Client: The target is a bacterial WYL domain-containing protein, possibly just one domain of it, and the binder is a 94-residue minibinder.

Target sequence: MIVETPLKFVYKNWKNETKERTVVPIGVWHGKTEFHPEEQWFLKARDLEKGEERDFALLDIQKFVKA

Starting binder: DDLDDPDLAIKELMEAIVILAKAVRLAKKGKISRKAIREKIRDGENFLNNFQRAIERRRREPGVSPRMRAILNLLQEFLNIAYEILSILKRLDQ

The predicted pose of the binder on its target:
């Protein structure tokens, strides 16, 4: 059984827009993405609003809020 | 300290991971003083060690549910990553 422990944080996307995201964390990994060509750490998580898996650059997480 | 609130626990651990990752980036760019690097290392080490002890203590309690065991395993995985990032910061302070 997969246990959901939601996280909520303010995230700054590549368009420089900030939005609150509510996610279930899956893992943290080091690498690159299409939008982040420099190696860095990412949070892989399921976005609960969109119902899909996404990677969030840790450097773009502005703050965590209560879920 | 016994991880009764899993949502808070994962939040606090992720906050520490992000703080450490940002400190590593600043250290690589020379945009943080050596004193500030050492403070981040000390604070990070204290926090992560306390977190590790909390996980270990909770695993030893009788009646740990399958759900709680899965949570503790997830927290341990994230904590291991946090220690990895901390070690990078320590090497940059050498």
């Amino acid at each position: 059984m997969i246990v959901e422990t939601p996280l909520k944080f303010v995230y700054k996307n590549w368009k420089n827009e900030t939005k609150e995201r509510t996610v279930v964390p899956i893992g943290v990994w080091h690498g690159k993405t299409e939008f982040h060509p420099e190696e860095q750490w990412f949070l892989k998580a399921r976005d609960l609003e969109k119902g899909e898996e996404r990677d969030f650059a840790l450097l773009d997480i502005q703050k965590f809020v209560k879920a | 300290d016994d991880l009764d609130d899993p949502d808070l626990a994962i939040k606090e651990l992720m906050e520490a991971i992000v703080i450490l990752a940002k400190a590593v980036r600043l250290a690589k760019k020379g945009k943080i003083s050596r004193k500030a690097i050492r403070e981040k290392i000390r604070d990070g080490e204290n926090f992560l060690n306390n977190f590790q002890r909390a996980i270990e203590r909770r695993r030893r309690e009788p009646g740990v549910s399958p759900r709680m065991r899965a949570i503790l395993n997830l927290l341990q995985e994230f904590l291991n990553i946090a220690y990895e990032i901390l070690s990078i910061l320590k090497r940059l302070d050498q």

Where on the target does it sit?

Consultant: On a largely hydrophobic surface that includes the target's strand residues L7, P25, V28, W41, L43 and F64 and its helical L58 and L59. The binder lays helices 1 and 3 across them. All the structures and outcomes we discuss are computed predictions, and none is a measurement. Each mutant is made from, and compared with, the best design so far, which we call the template.

Client: Is the M14→W mutant predicted to be the better binder here?

Consultant: No, it is predicted to be far worse. Binder M14, on helix 1, nestles among target L7, V28, L43 and F64. With tryptophan there, the binder cannot be placed reliably on the target. The rigid double ring probably does not fit a space that flexible methionine can follow.

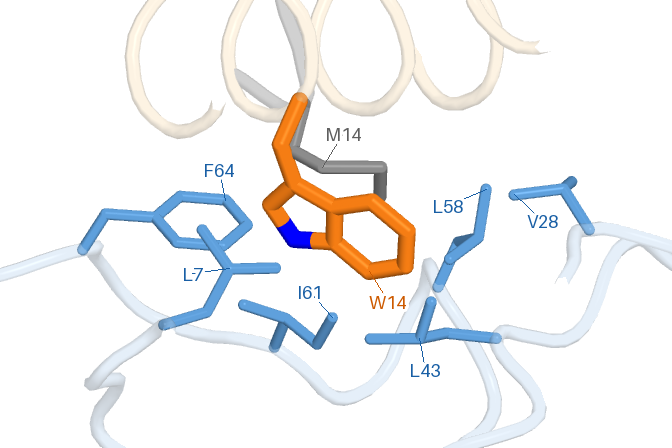
M14→W laid onto the template's pose near target L7, V28, L43 and F64, with the old side chain gray, the new one orange and target residues blue. Only one of the repeated predictions is pictured each time, with dashes for its possible hydrogen bonds; the text counts only contacts that most of the models share.

Client: Does K22→E leave predicted binding intact?

Consultant: No, it is expected to impair binding severely. Binder K22, on helix 1, rests against target L59 and hydrogen-bonds to the backbone of I61. The mutant has no dependable bound arrangement. Glutamate is shorter, oppositely charged and unable to donate that hydrogen bond, which may explain the loss.

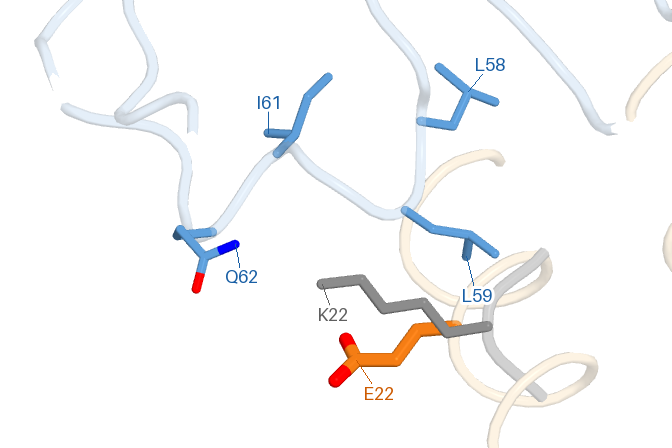
K22→E beside target L58, L59, I61 and Q62.

Client: What's the computed binding outcome of V18→I?

Consultant: A large predicted reduction. Binder V18, on helix 1, touches target L58 and F64. Isoleucine also reaches I61, but binder M14 loses target L7 and binder K22 loses its backbone hydrogen bond. One extra carbon seems enough to push the neighboring side chains off their partners.

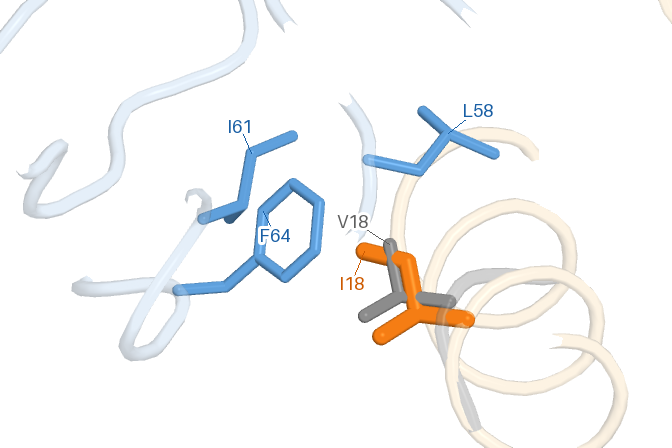
V18→I with target L58, I61 and F64.

Client: Weaker or stronger in the predictions: the binder with I81→T?

Consultant: Predicted stronger, so this becomes the template. On helix 3, threonine contacts target V28 and W41 just as isoleucine does, and a salt bridge appears between binder R25 and target E38. The smaller side chain may let the helix settle more comfortably while keeping a methyl group for packing.

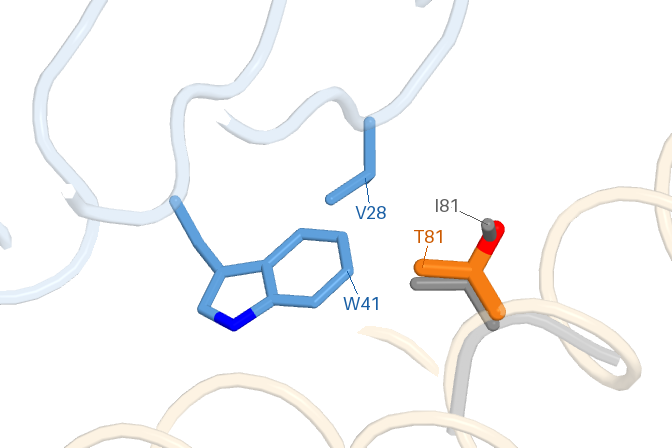
I81→T next to target V28 and W41.

Client: Is I10→Y harmful or helpful to the modelled complex?

Consultant: Very harmful, by prediction. Binder I10, on helix 1, only grazes target T5, L7 and P25, whereas tyrosine presses against T5 and P25. Closer contact does not itself explain the drop, though the stiff, polar-tipped ring may be awkward to accommodate.

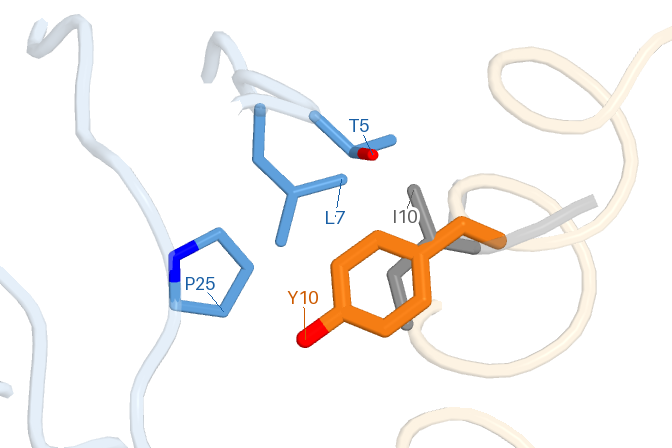
I10→Y near target T5, L7 and P25.

Client: What's the predicted binding verdict on E15→F?

Consultant: Unfavorable, with much weaker binding expected. Both side chains lie against target F64 from helix 1, so the ring finds no new partner, and binder A21 loses touch with target L58. That suggests a shift of the helix, but hardly accounts for so large a penalty.

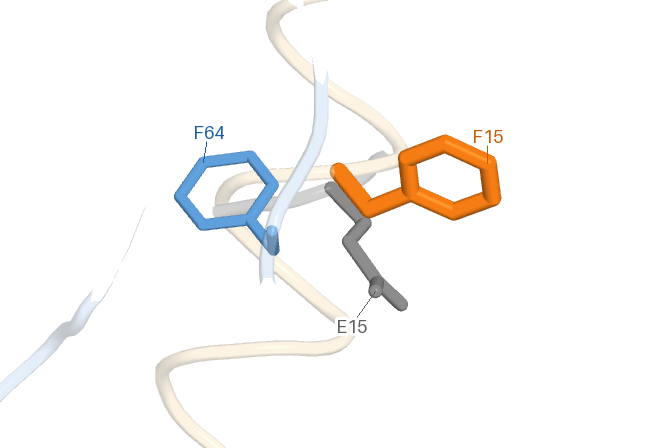
E15→F beside target F64.

Client: Is the T81→W mutant predicted to bind better than the template?

Consultant: No, it is predicted to be much worse. Tryptophan keeps threonine's contacts with target V28 and W41, adds W29 and hydrogen-bonds to the V28 backbone. Binder I10 and F78 also gain contact with target P25 and L43, respectively. However, binder M14 leaves target V28, and binder A21 leaves target L58. Bulk here probably disturbs the seating of helix 1, consistent with small threonine outperforming isoleucine.

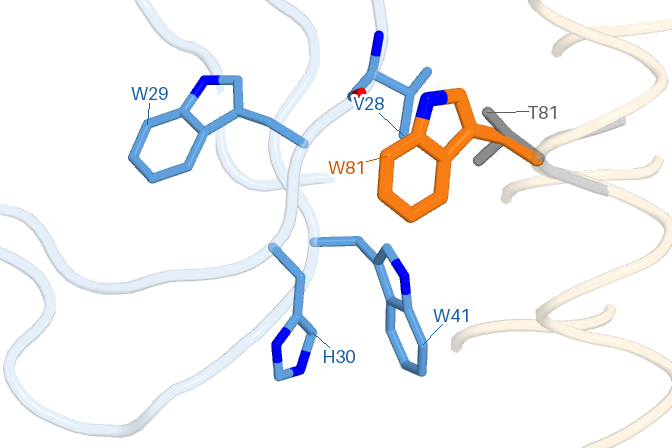
T81→W with target V28, W29, H30 and W41.

Client: Is I10→M expected to leave binding intact?

Consultant: Yes, and it improves predicted binding, so it joins I81→T in the template. Methionine turns isoleucine's glancing touch on target P25 into real packing. Binder F78 gains target L43, although binder M14 loses target V28. Tyrosine reaches P25 too, so the advantage probably comes from doing so with a slim, flexible chain.

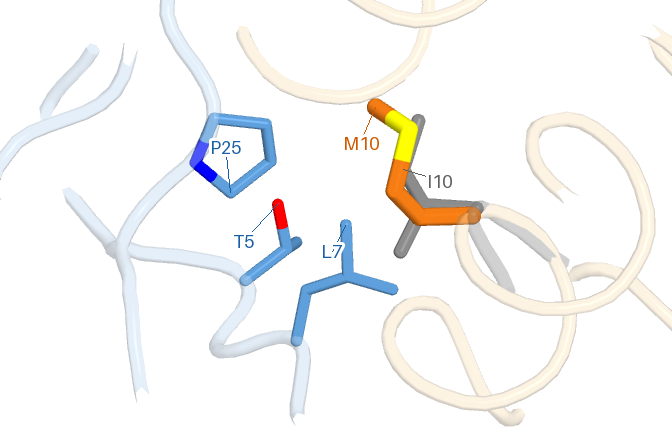
I10→M near target T5, L7 and P25.

Client: What happens to modelled binding with F78→I?

Consultant: A reduction is predicted. Binder F78, on helix 3, spreads over target P25, I26, G27, V28 and L43, of which isoleucine keeps only V28. Binder M14 picks up target V28, and binder I17 picks up target V28 and L58, apparently without compensating. A flat ring likely suits this strand because glycine leaves room to lie close to the backbone.

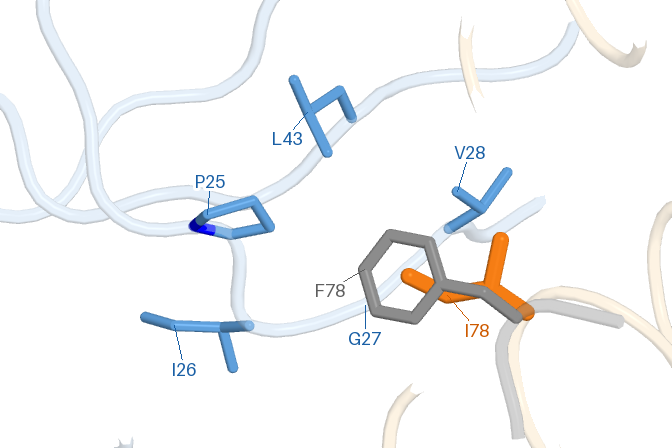
F78→I with target P25, I26, G27, V28 and L43.

Client: Is the binder with E84→R predicted to be weaker or stronger?

Consultant: Stronger in the prediction, and the mutation is carried forward. Glutamate on helix 3 leans on target W41, while arginine scarcely brushes it, so the contacts do not explain the gain. One possibility is that a positive charge better suits the target's acidic loop at E38 and E39.

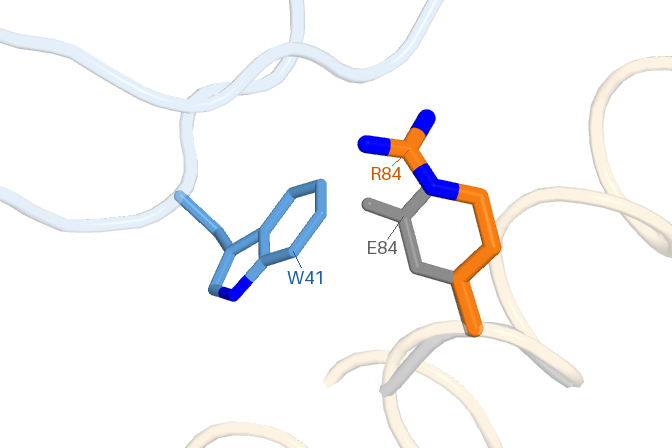
E84→R beside target W41.

Client: Does R25→H harm or help the predicted complex?

Consultant: Neither; it is computed to be roughly neutral, and the template keeps arginine. Both residues meet target L59 from helix 1, which suggests that this contact does not need arginine's length or charge.

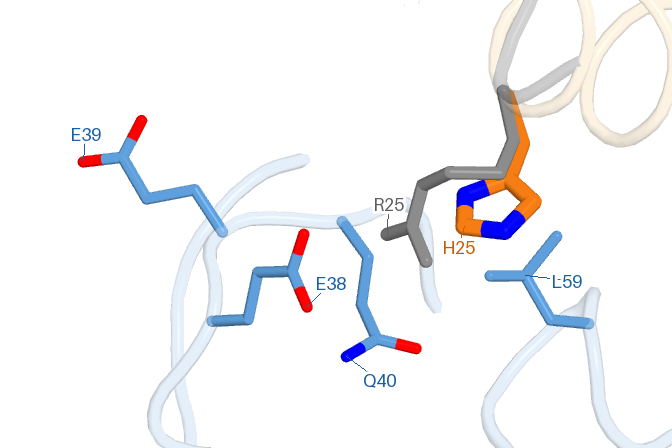
R25→H near target E38, E39, Q40 and L59.

Client: What's the verdict on E15→W?

Consultant: Indifferent, with no real change in predicted binding, so it is not kept. Tryptophan retains glutamate's contact with target F64 and extends to Q62 and K63. Binder M10 gains target T5, while binder K11 loses target V65. The poor showing of phenylalanine here, on an earlier template, therefore cannot simply be blamed on ring size or lost charge.

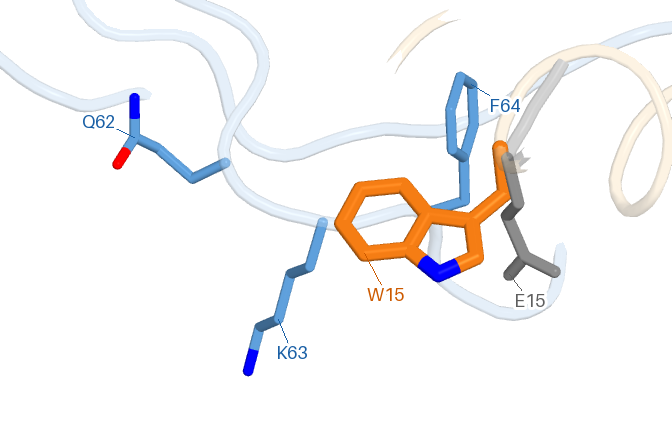
E15→W with target Q62, K63 and F64.

Client: Is K11→M predicted to give the better binder?

Consultant: No, it is predicted to be comparable, and lysine stays. On helix 1, lysine touches target F64 and V65, whereas methionine touches L7 and F64. Trading one nonpolar neighbor for another appears to be an even exchange.

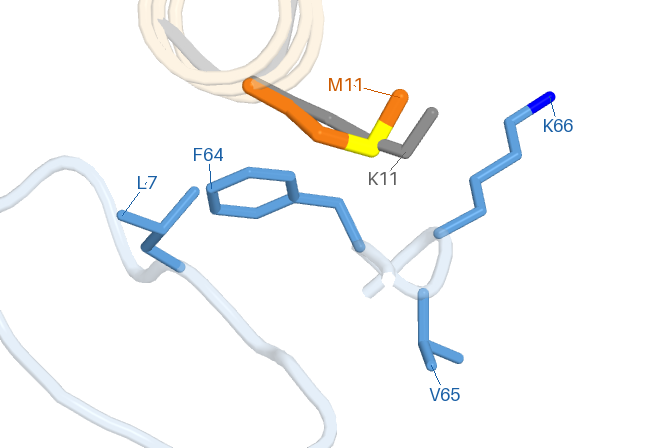
K11→M near target L7, F64, V65 and K66.

Client: Does modelled binding stay intact with V18→F?

Consultant: No, it is predicted to suffer badly. In this template, valine fits against target L58, I61 and F64. Phenylalanine swaps I61 for L59, binder A21 moves from target L58 to W41, and binder K22 loses its hydrogen bond to target I61. Both larger residues at position 18 break that bond, which points to a tight limit on space.

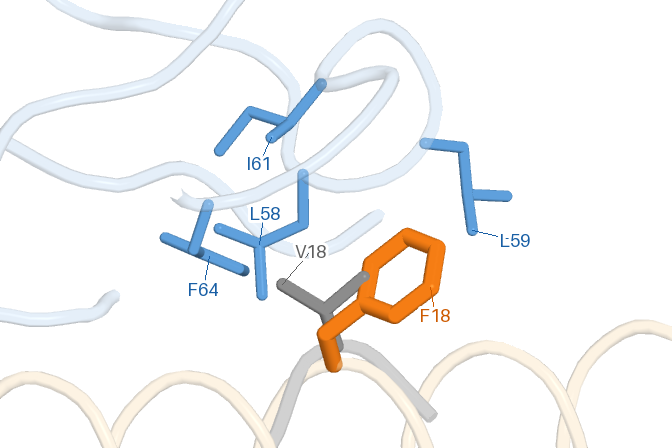
V18→F with target L58, L59, I61 and F64.

Client: What's the expected binding outcome of D7→A?

Consultant: A predicted improvement, which enters the template. Aspartate on helix 1 contacts target T5 and P6, and alanine keeps only P6. Meanwhile binder M10 gains target T5, and binder R67 comes against target E4 and forms a salt bridge. Removing a negative charge near this acidic loop may let it settle against the binder.

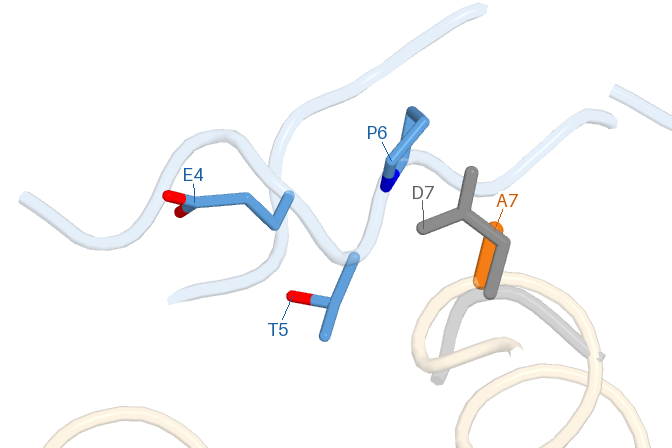
D7→A beside target E4, T5 and P6.

Client: Weaker or stronger, as computed: the binder with M14→V?

Consultant: Predicted weaker. Valine holds on to target L7 and F64 but falls short of V28 and L43, which methionine reaches. Contacts along the target's N-terminal loop also rearrange, and binder K11 loses target V65. Taken with the tryptophan mutant, this suggests that position 14 needs length without great bulk.

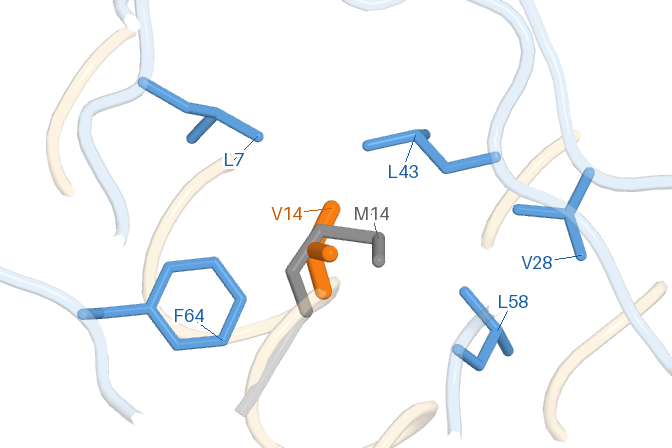
M14→V among target L7, V28, L43, L58 and F64.

Client: Is L74→S expected to be harmful or helpful to the complex?

Consultant: Neither; the prediction is about level, so leucine remains. Either residue on helix 3 contacts target I2. Binder I71 gains target I2 and binder R25 bridges to target E38, while binder F78 loses target L43. These shifts may offset each other, and a large hydrophobic side chain seems optional here.

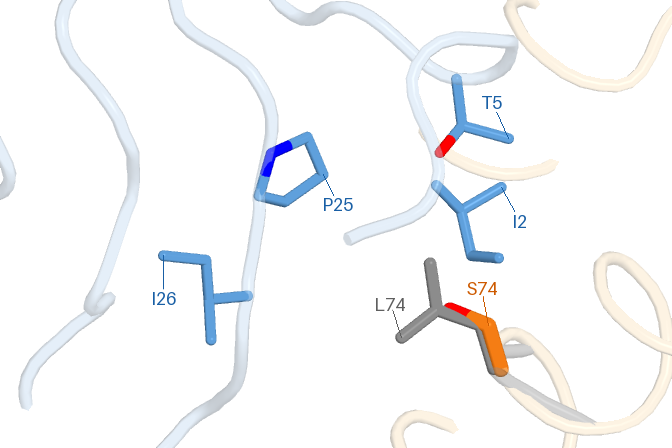
L74→S near target I2, T5, P25 and I26.

Client: What's the verdict on R25→H, now that the template carries D7→A?

Consultant: Indifferent again, with predicted binding essentially unchanged and the template unaltered. Histidine takes over arginine's contact with target L59, as before, which is apparently enough at this position.

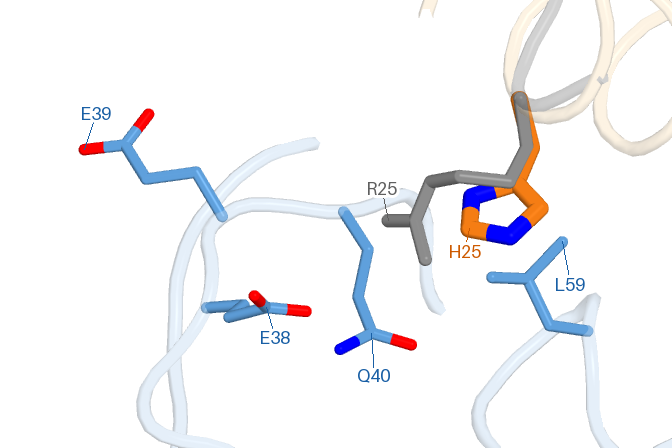
R25→H in the template carrying D7→A, with target E38, E39, Q40 and L59.

Client: Is the R67→K mutant predicted to be the better binder?

Consultant: No, it is predicted to be comparable, so arginine stays. From helix 3, lysine preserves both the packing and the salt bridge with target E4. Either long, positively charged side chain seems to serve.

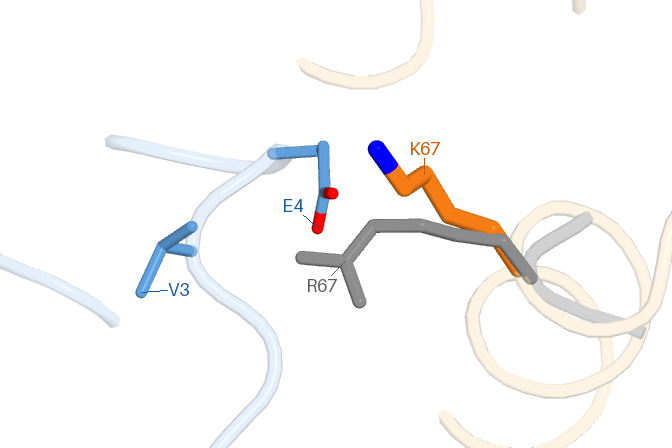
R67→K beside target V3 and E4.

Client: Which design is best overall?

Consultant: The one carrying D7→A/I10→M/I81→T/E84→R. It is predicted to bind far better than the starting design, and its interface is modelled with confidence.

Its sequence: DDLDDPALAMKELMEAIVILAKAVRLAKKGKISRKAIREKIRDGENFLNNFQRAIERRRREPGVSPRMRAILNLLQEFLNTAYRILSILKRLDQ

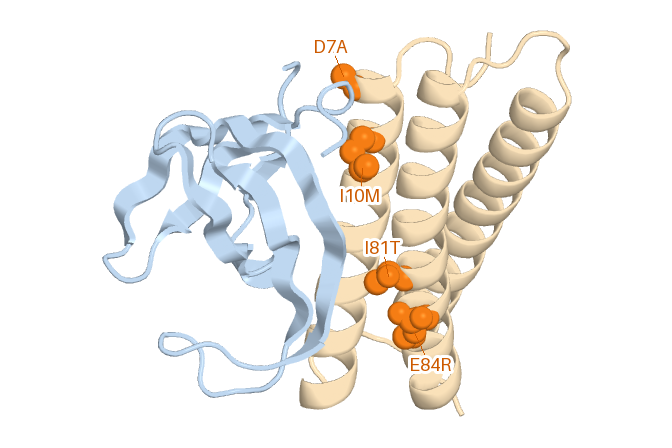
The whole final complex, with the target pale blue, the binder pale orange and the side chains of D7→A/I10→M/I81→T/E84→R as orange spheres.

Client: So what does this target want from a binder?

Consultant: The predictions favor a closely fitted hydrophobic center. On the binder, that means a long, flexible methionine at 14 among target L7, V28, L43 and F64, a compact valine at 18 against target L58, I61 and F64, and a flat phenylalanine at 78 over the target strand from P25 to V28. Beside them, binder K22 supplies a hydrogen bond to the target's I61 backbone.

Around that center, they favor alanine at binder position 7 by target P6, methionine at 10 on target P25, and threonine at 81 against target V28 and W41. Arginine is preferred to glutamate at 84, for uncertain reasons, and either arginine or lysine at 67 pairs with target E4. Binder positions 11, 25 and 74 tolerate the replacements discussed, while 15 accepts tryptophan but fares badly with phenylalanine.

The changes to avoid in the binder are tyrosine at 10, tryptophan at 14 or 81, enlarging 18, trimming 14 or 78, and reversing the charge at 22. On this surface, the predictions favor side chains that fit the available space and leave their neighbors seated over those that merely touch more of the target.